# Tuning a minibinder against an archaeal nickel-responsive regulator

The surface this binder covers is mostly the face of a β-sheet on a putative nickel-responsive regulator from Archaea. Nonpolar side chains fill much of that face, with charged ones around it and a helix alongside. The binder has 71 residues and lays two helices across the site.

Target sequence: MTVVSITLPEELLSQFEKFMESRGYYSRSEAFRDAIRNLIAESEINKLGEEKSAATIMITSEYKRKDVENRISEIRHEFDDIIIENIHRHIKDQYCLEILIAEGDSKRLLDLMGRVRGIRGIQQVKAVFMPILES

Starting binder: NEEPYIMELYELFERYEELQRELAEAKAAGKSEEELKAIIKRMYKVAVKEYLLLKKIVAIMREKRRNAANQ

Computed backbone of the complex, before any changes:
Amino acid sequence: MTVVSITLPEELLSQFEKFMESRGYYSRSEAFRDAIRNLIAESEINKLGEEKSAATIMITSEYKRKDVENRISEIRHEFDDIIIENIHRHIKDQYCLEILIAEGDSKRLLDLMGRVRGIRGIQQVKAVFMPILES
Amino acid sequence: NEEPYIMELYELFERYEELQRELAEAKAAGKSEEELKAIIKRMYKVAVKEYLLLKKIVAIMREKRRNAANQ
């Protein structure tokens, strides 16, 4: 077993610890290993023989987080070539919900996902990837 | 009204995430390629359902924007 050390922003670590509690993980190491396996599994979906994919990315953040909204807007402009549509909603003064609908090169979609996951202040990021079948 | 569809969409995202976890566990357990492909096939079915539902939501929202612009 190999030991790896990483540096995490305090806010990200706090969110991860809440996630661990909700999912019943006993140790940080176990949770990190699962997170890595999930990312690899996500990549395997795109390897189902297609260079093109569709992705739907659901982002939740605290209500009134203008810094998050600004960052999402910047990302939308940067990935305008693959983002087809976005849905923005305020959920009962509790959350801001952003849904990004993207289609295009699978590697670029994974880049988009990585950029979204890197936003400070995000509560949840969920994604569904679907290979675009040429037939 | 797209709110019920958005709630349904959230549930499909949850199901997809659960299947991702199942796939990760199966890979860690050394399951066969056939078993892994079966999980991936289920994930694909969920993704198709999510995509179709999303198209309904977008259509409803576009209709609302069109109607508001005509007022």
């Amino acid at each position: 077993m190999t030991v790896v050390s990483i540096t995490l922003p305090e806010e990200l670590l706090s969110q991860f610890e809440k996630f661990m509690e909700s999912r019943g993980y006993y140790s940080r190491s176990e949770a990190f290993r699962d997170a890595i396996r999930n990312l690899i599994a996500e990549s395997e979906i795109n390897k189902l023989g297609e260079e093109k994919s569709a992705a739907t990315i659901m982002i939740t953040s605290e209500y009134k987080r203008k810094d998050v909204e600004n960052r999402i807007s910047e990302i939308r402009h940067e990935f305008d070539d693959i983002i087809i549509e976005n849905i923005h909603r305020h959920i009962k003064d509790q959350y801001c919900l952003e849904i990004l609908i993207a289609e295009g090169d699978s590697k670029r979609l994974l880049d988009l996902m990585g950029r979204v996951r890197g936003i400070r202040g995000i509560q949840q990021v969920k994604a569904v990837f679907m290979p675009i079948l040429e037939s | 009204n797209e709110e019920p569809y958005i709630m349904e969409l959230y549930e499909l995202f949850e199901r997809y995430e659960e299947l991702q976890r199942e796939l990760a566990e199966a890979k860690a357990a050394g399951k066969s390629e056939e078993e892994l492909k079966a999980i991936i096939k289920r994930m694909y079915k969920v993704a198709v359902k999510e995509y179709l539902l999303l198209k309904k939501i977008v259509a409803i929202m576009r209709e609302k924007r069109r109607n508001a612009a005509n007022q």

All structures and binding effects here are computed, not measured. Each step mutates the template, meaning the best design so far. Mutations are always in the binder, and the residues they contact belong to the target.

## Step 1: Y16L, Q20Y and L54W

On helix 1, Y16 rests on target V128 and hydrogen-bonds to the F129 backbone, while Q20 grazes N38 and E42. On helix 2, L54 sits against T56 and I101.

A note on this trio: predicted binding goes down. The variant cannot be placed reliably on the target. Tryptophan may be too bulky to fit against the sheet, though this step cannot separate the three mutations.

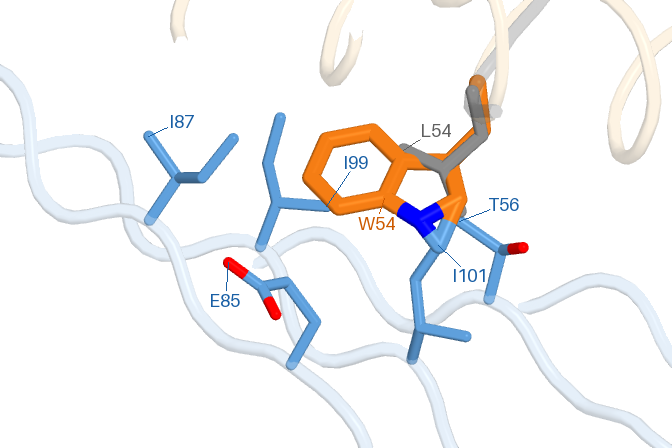
L54W near target T56, I99 and I101, with the old side chain gray, the new one orange and target residues blue. Dashes in these pictures mark polar contacts in a single prediction; the text follows the consensus of the predictions, so the two can differ.

## Step 2: Y16L

Now Y16 changes alone, putting its V128 contact and its hydrogen bond to F129 at stake.

Here's the takeaway for Y16L: modelled binding holds steady. Leucine keeps V128 but loses the hydrogen bond, and the binder shifts, trading several contacts. That bond seems dispensable, which points to Q20Y, L54W or the combination as the trouble in step 1.

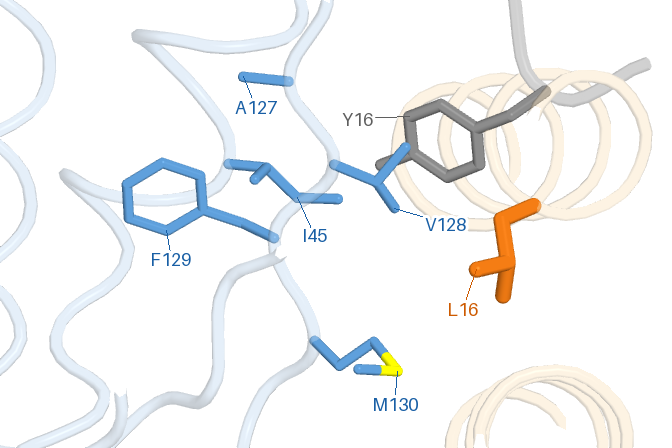
Y16L beside target V128, F129 and M130.

## Step 3: Y10L, Q20E and E50I

Y10 lies against target M58, and Q20 brushes N38 and E42. E50 touches T56 and V128, hydrogen-bonding to the former.

Predicted engagement of the target is essentially unchanged. L10 moves to L97, E20 has no stable partner, and I50 keeps only V128. The mutations could each be neutral, or gains and losses could cancel.

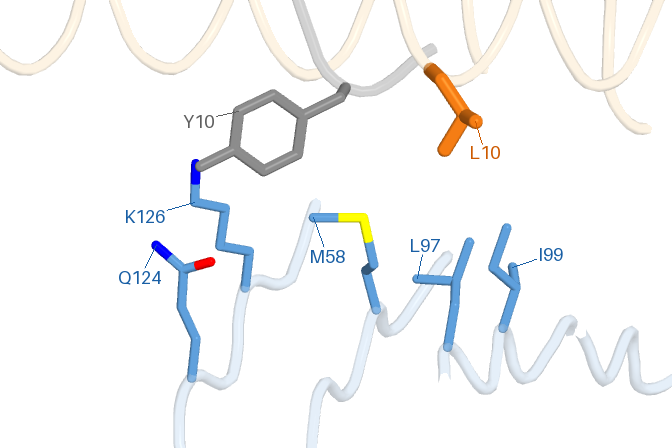
Y10L with target M58, L97 and I99.

## Step 4: Y10I

A branched aliphatic side chain replaces the ring that leans on target M58.

Set against the template, Y10I is predicted to be an equivalent binder. Isoleucine reaches both M58 and L97, so a smaller hydrophobe apparently serves here.

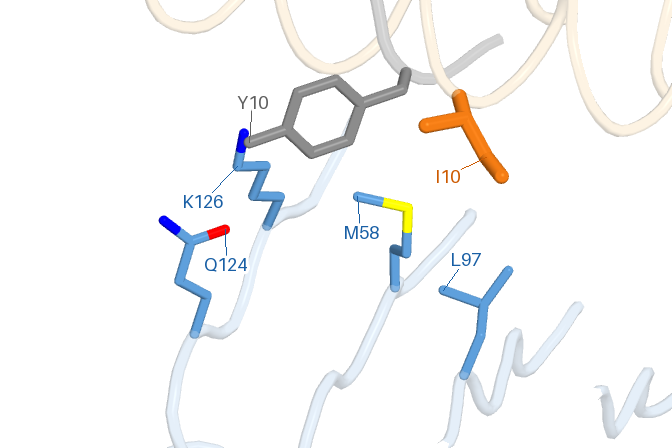
Y10I with target M58 and L97.

## Step 5: A47V and E50K

A47 touches target M130, and E50, one helical turn along, meets T56 and V128.

A note on this pair: computed binding goes down. No dependable pose emerges to explain why. Lysine may suit this patch poorly, or valine, a weaker helix former than alanine, may disturb the local fit.

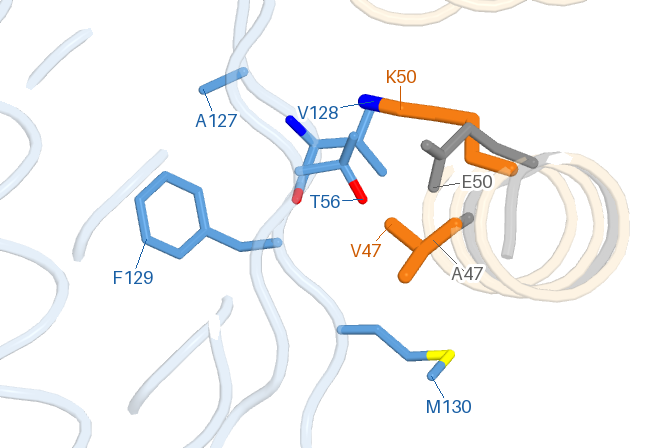
E50K and A47V laid onto the earlier design's pose, near target T56, V128 and M130.

## Step 6: A24L

A24 sits against target R37, away from the middle of the sheet.

The takeaway for A24L is that predicted binding holds steady. Leucine only skims target I40, so its extra bulk probably buries little surface.

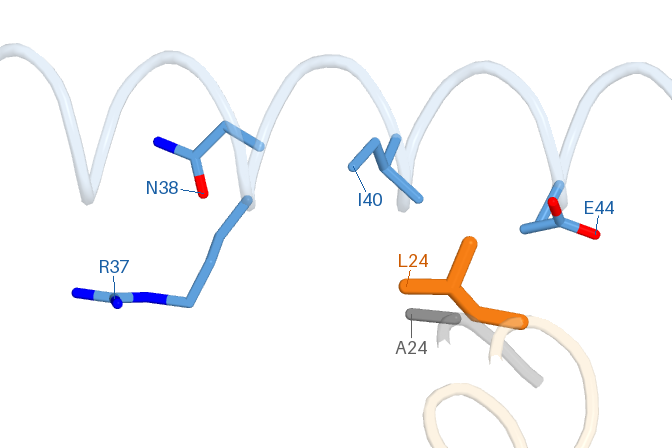
A24L near target R37, I40 and E44.

## Step 7: Y44L

The ring of Y44, on helix 2, covers target M130 and P131.

Modelled engagement by the Y44L variant stays about level. Leucine settles against L48 instead, plausibly exchanging one nonpolar contact for another. The starting design remains the template.

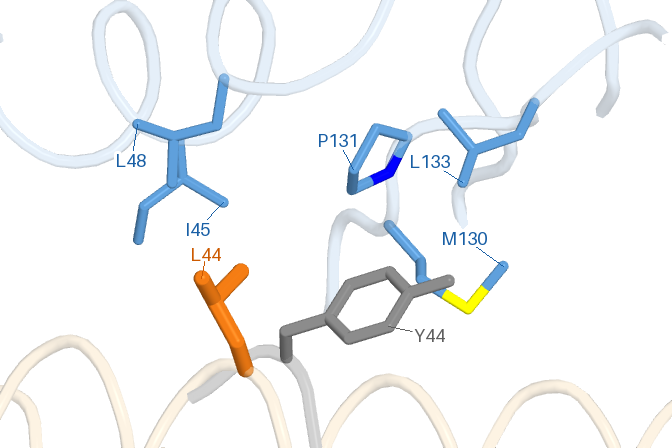
Y44L among target L48, M130 and P131.

## Step 8: L54A and V58I

L54 presses on target T56 and I101, while V58, a turn further along, touches only E85.

Set against the template, this variant is predicted to be a far stronger binder. Alanine keeps I101, and I58 spans E85, I87, I99 and I101. Helix 1 gains too: binder I6 meets L97, L9 meets M58, and Y10 hydrogen-bonds to T60.

Trimming position 54 may let both helices seat better while isoleucine fills space beyond valine's reach. Neither mutation is tested alone, and both enter the template.

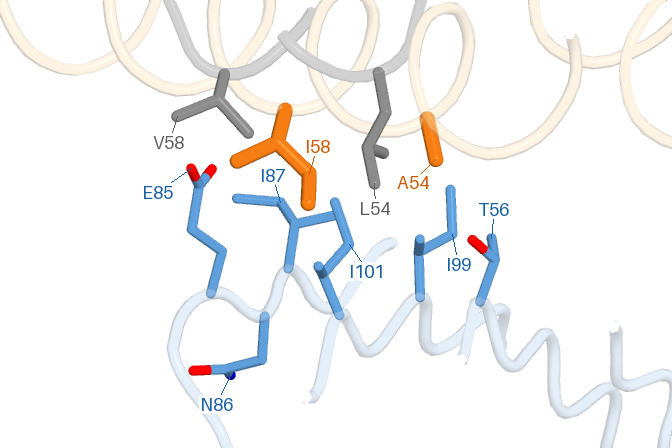
V58I and L54A over target T56, E85, I87, I99 and I101.

## Step 9: E50A, A54L and I58V

In the new template, E50 touches target V128, binder A54 touches I101, and I58 covers E85, I87, I99 and I101.

A note on these three: predicted binding drops sharply. L54 contacts T56, I99 and I101, but V58 loses the latter two, A50 hardly reaches V128, and binder I6 leaves L97. Undoing step 8 probably explains much of this, though E50A may contribute. A side chain that touches more, as L54 does, need not make a better interface.

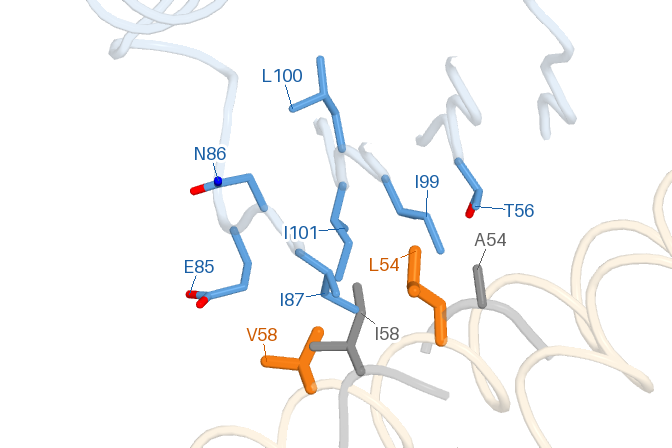
I58V and A54L facing target T56, I87, I99 and I101.

## Step 10: Y16G and A47L

Y16 rests on target V128, and A47 lies at the fringe of V128, F129 and M130.

Here's the takeaway: computed binding deteriorates badly. L47 reaches target A54 and M130, but G16 all but loses V128, and binder F13 loses it too. Glycine removes packing and tends to destabilize helices, while leucine may wedge the surfaces apart. Either could be responsible.

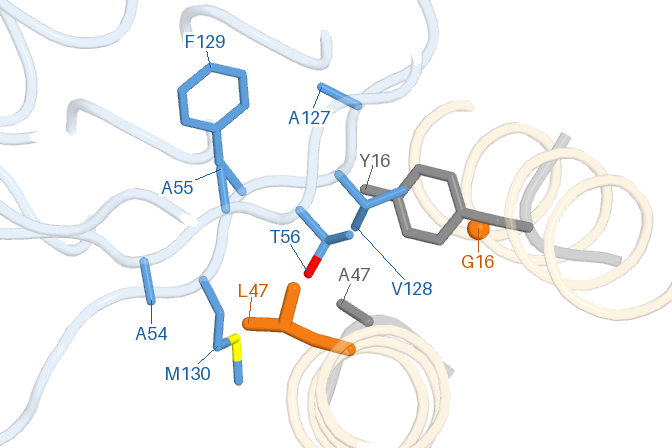
A47L and Y16G around target A54, V128 and M130.

## Step 11: Y16F

This mutation removes just the hydroxyl from the ring lying on target V128.

Engagement by Y16F is predicted to persist much as before. Phenylalanine keeps the contact, suggesting, as leucine does in step 2, that this position mainly supplies nonpolar surface.

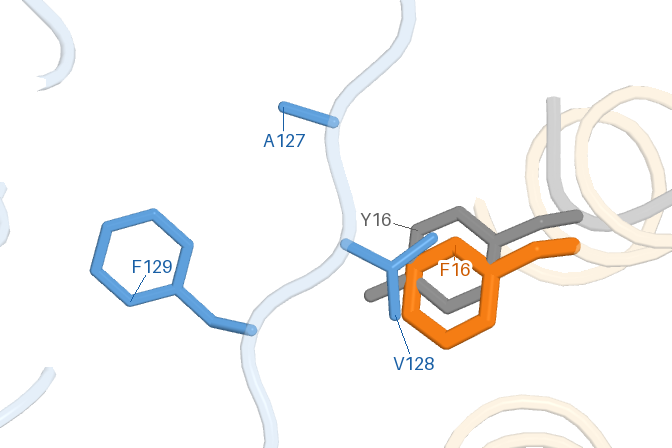
Y16F beside target A127, V128 and F129.

## Step 12: E14R and A47S

E14 forms a salt bridge with target K126, while A47 lightly brushes V128, F129 and M130.

Compared with the template, this variant is modelled as an equivalent binder. R14 finds no lasting partner, and S47 touches M130. Binder E17 also pairs with K126, which may cushion the charge reversal.

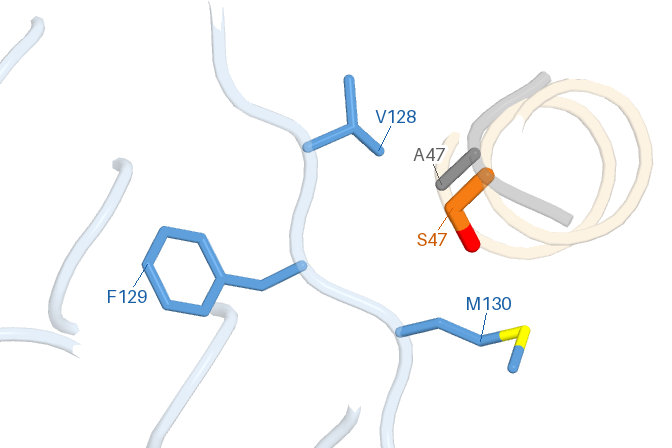
A47S next to target V128, F129 and M130.

## Step 13: R62Y and R65N

R62 makes a salt bridge with target E85 and a hydrogen bond to the N86 backbone. R65 lies along I87 and bonds to the H88 backbone.

A note on replacing both: predicted binding goes down. Y62 keeps the N86 bond and touches I87 but cannot form the salt bridge, and N65 scarcely reaches I87. Arginine's length and charge probably suit this strand, with its acidic side chain and accessible backbone.

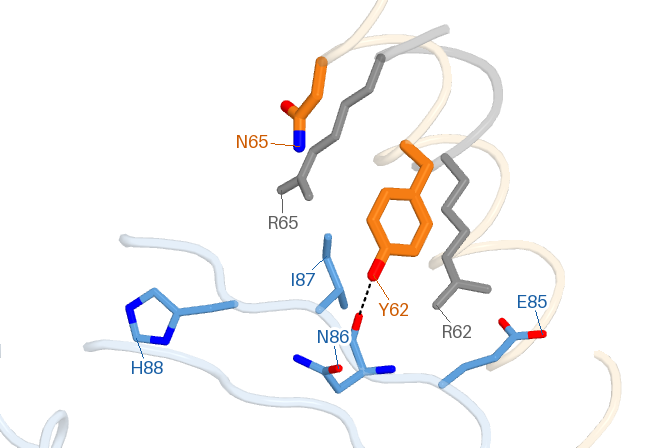
R62Y and R65N along target E85, N86, I87 and H88.

## Step 14: Y51N

Y51 contacts target A54, I101 and M130 and hydrogen-bonds to E103.

The takeaway for Y51N is that modelled binding holds steady. Asparagine keeps M130 and finds a hydrogen bond to T56, perhaps offsetting the lost ring.

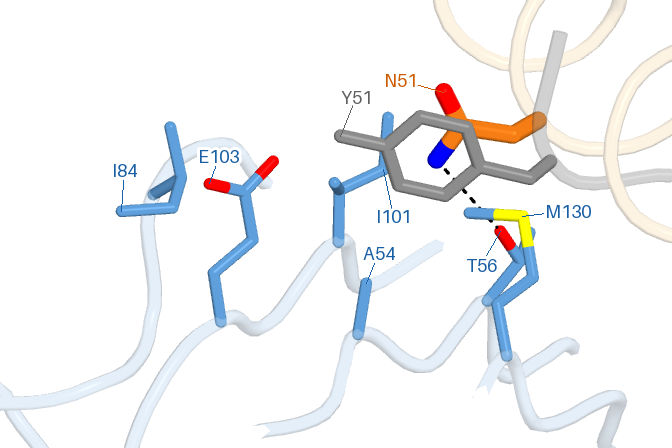
Y51N amid target T56, I101, E103 and M130.

## Step 15: I40N and I58N

Binder I40 leans on target K47 and L48, and I58 covers E85, I87, I99 and I101.

Predicted engagement wanes. N40 has no consistent contact, and N58 hydrogen-bonds to E85 but gives up I99 and I101. Lost hydrophobic packing is the likely cost, at either position or both.

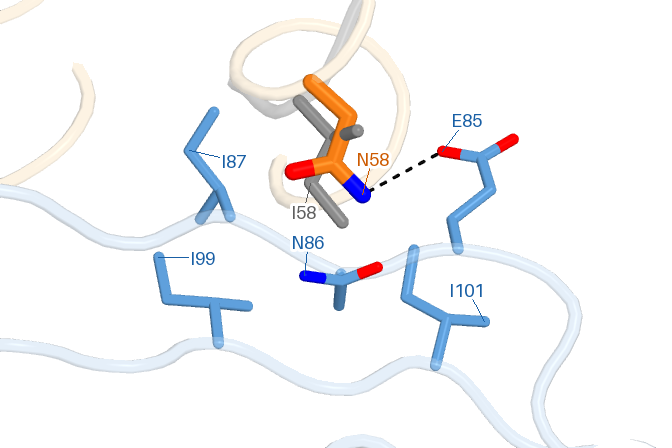
I58N with target E85, I87, I99 and I101.

## Step 16: E50I

In the template, still the step 8 design, E50 touches target V128 without its original hydrogen bond to T56.

Set against that design, E50I is predicted to be a stronger binder, and it becomes the template. Isoleucine contacts both T56 and V128, probably fitting better than a carboxylate with no polar partner. The same mutation brings no net gain in step 3, where both its companions and the template differ.

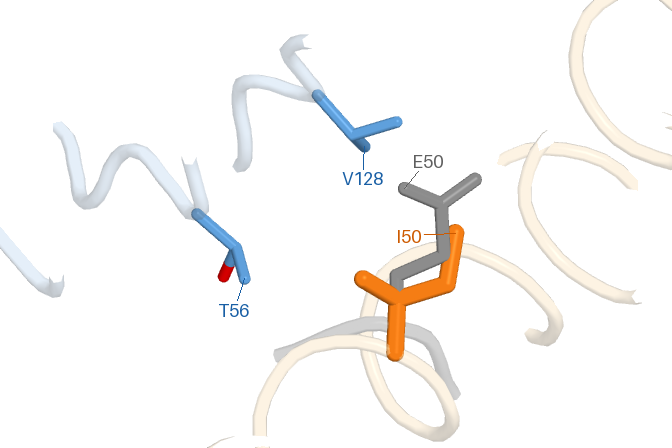
E50I against target T56 and V128.

## Step 17: L9F, E17D and M61E

L9 touches target M58, E17 pairs with K126, and M61 lies against I87 and R89.

A note on this set: predicted binding goes up, and all three are kept. F9 spreads across T56, M58 and I99, D17 retains the K126 pairing, and E61 adds a salt bridge to R89 while preserving methionine's contacts. The larger ring and the new charge pair are both plausible causes, but neither is isolated.

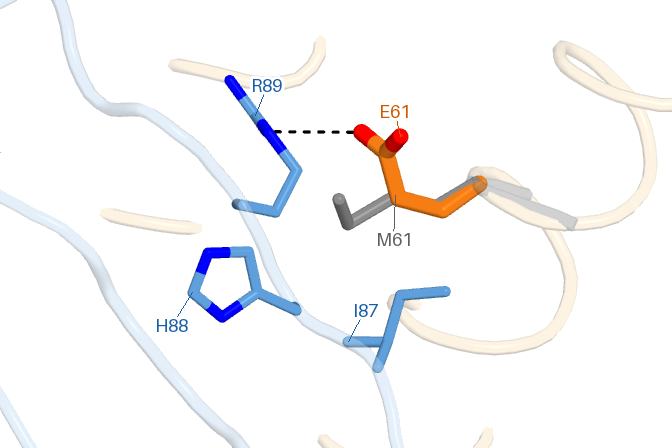
M61E beside target I87, H88 and R89.

## The resulting design

The best design overall carries L9F, E17D, E50I, L54A, V58I and M61E. It is predicted to bind far better than the start, with a confidently modelled interface.

Final binder: NEEPYIMEFYELFERYDELQRELAEAKAAGKSEEELKAIIKRMYKVAVKIYLLAKKIIAIEREKRRNAANQ

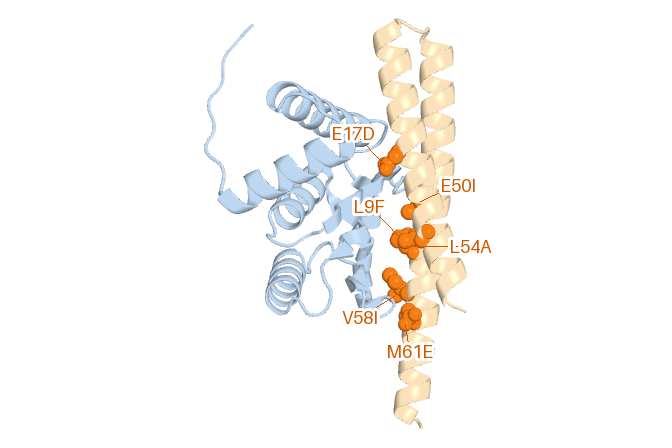
The final complex, with the target pale blue, the binder pale orange and side chains that differ from the start as orange spheres.

## What this target wants from a binder

The predictions favor a hydrophobic center shaped to the sheet. On helix 2, that means a small residue at 54 paired with isoleucine at 58, over target I87 and I101, plus isoleucine at 50 against T56 and V128. On helix 1, the favored design lays F9 and F13 on target M58 and its neighbors, while position 16 accepts tyrosine, phenylalanine or leucine against V128.

Around that center, the predictions favor complementary charges: binder D17 by target K126, E61 by R89, and arginines at 62 and 65 along the strand from E85 to H88. Binder positions 10, 14, 24, 44 and 51 appear to tolerate the replacements tried.

They disfavor bulk at 54, valine or asparagine at 58, glycine at 16, lysine at 50, larger hydrophobes at 47 and losing both arginines. Each of those warnings comes from mutations made in combination, so treat the individual blame as provisional.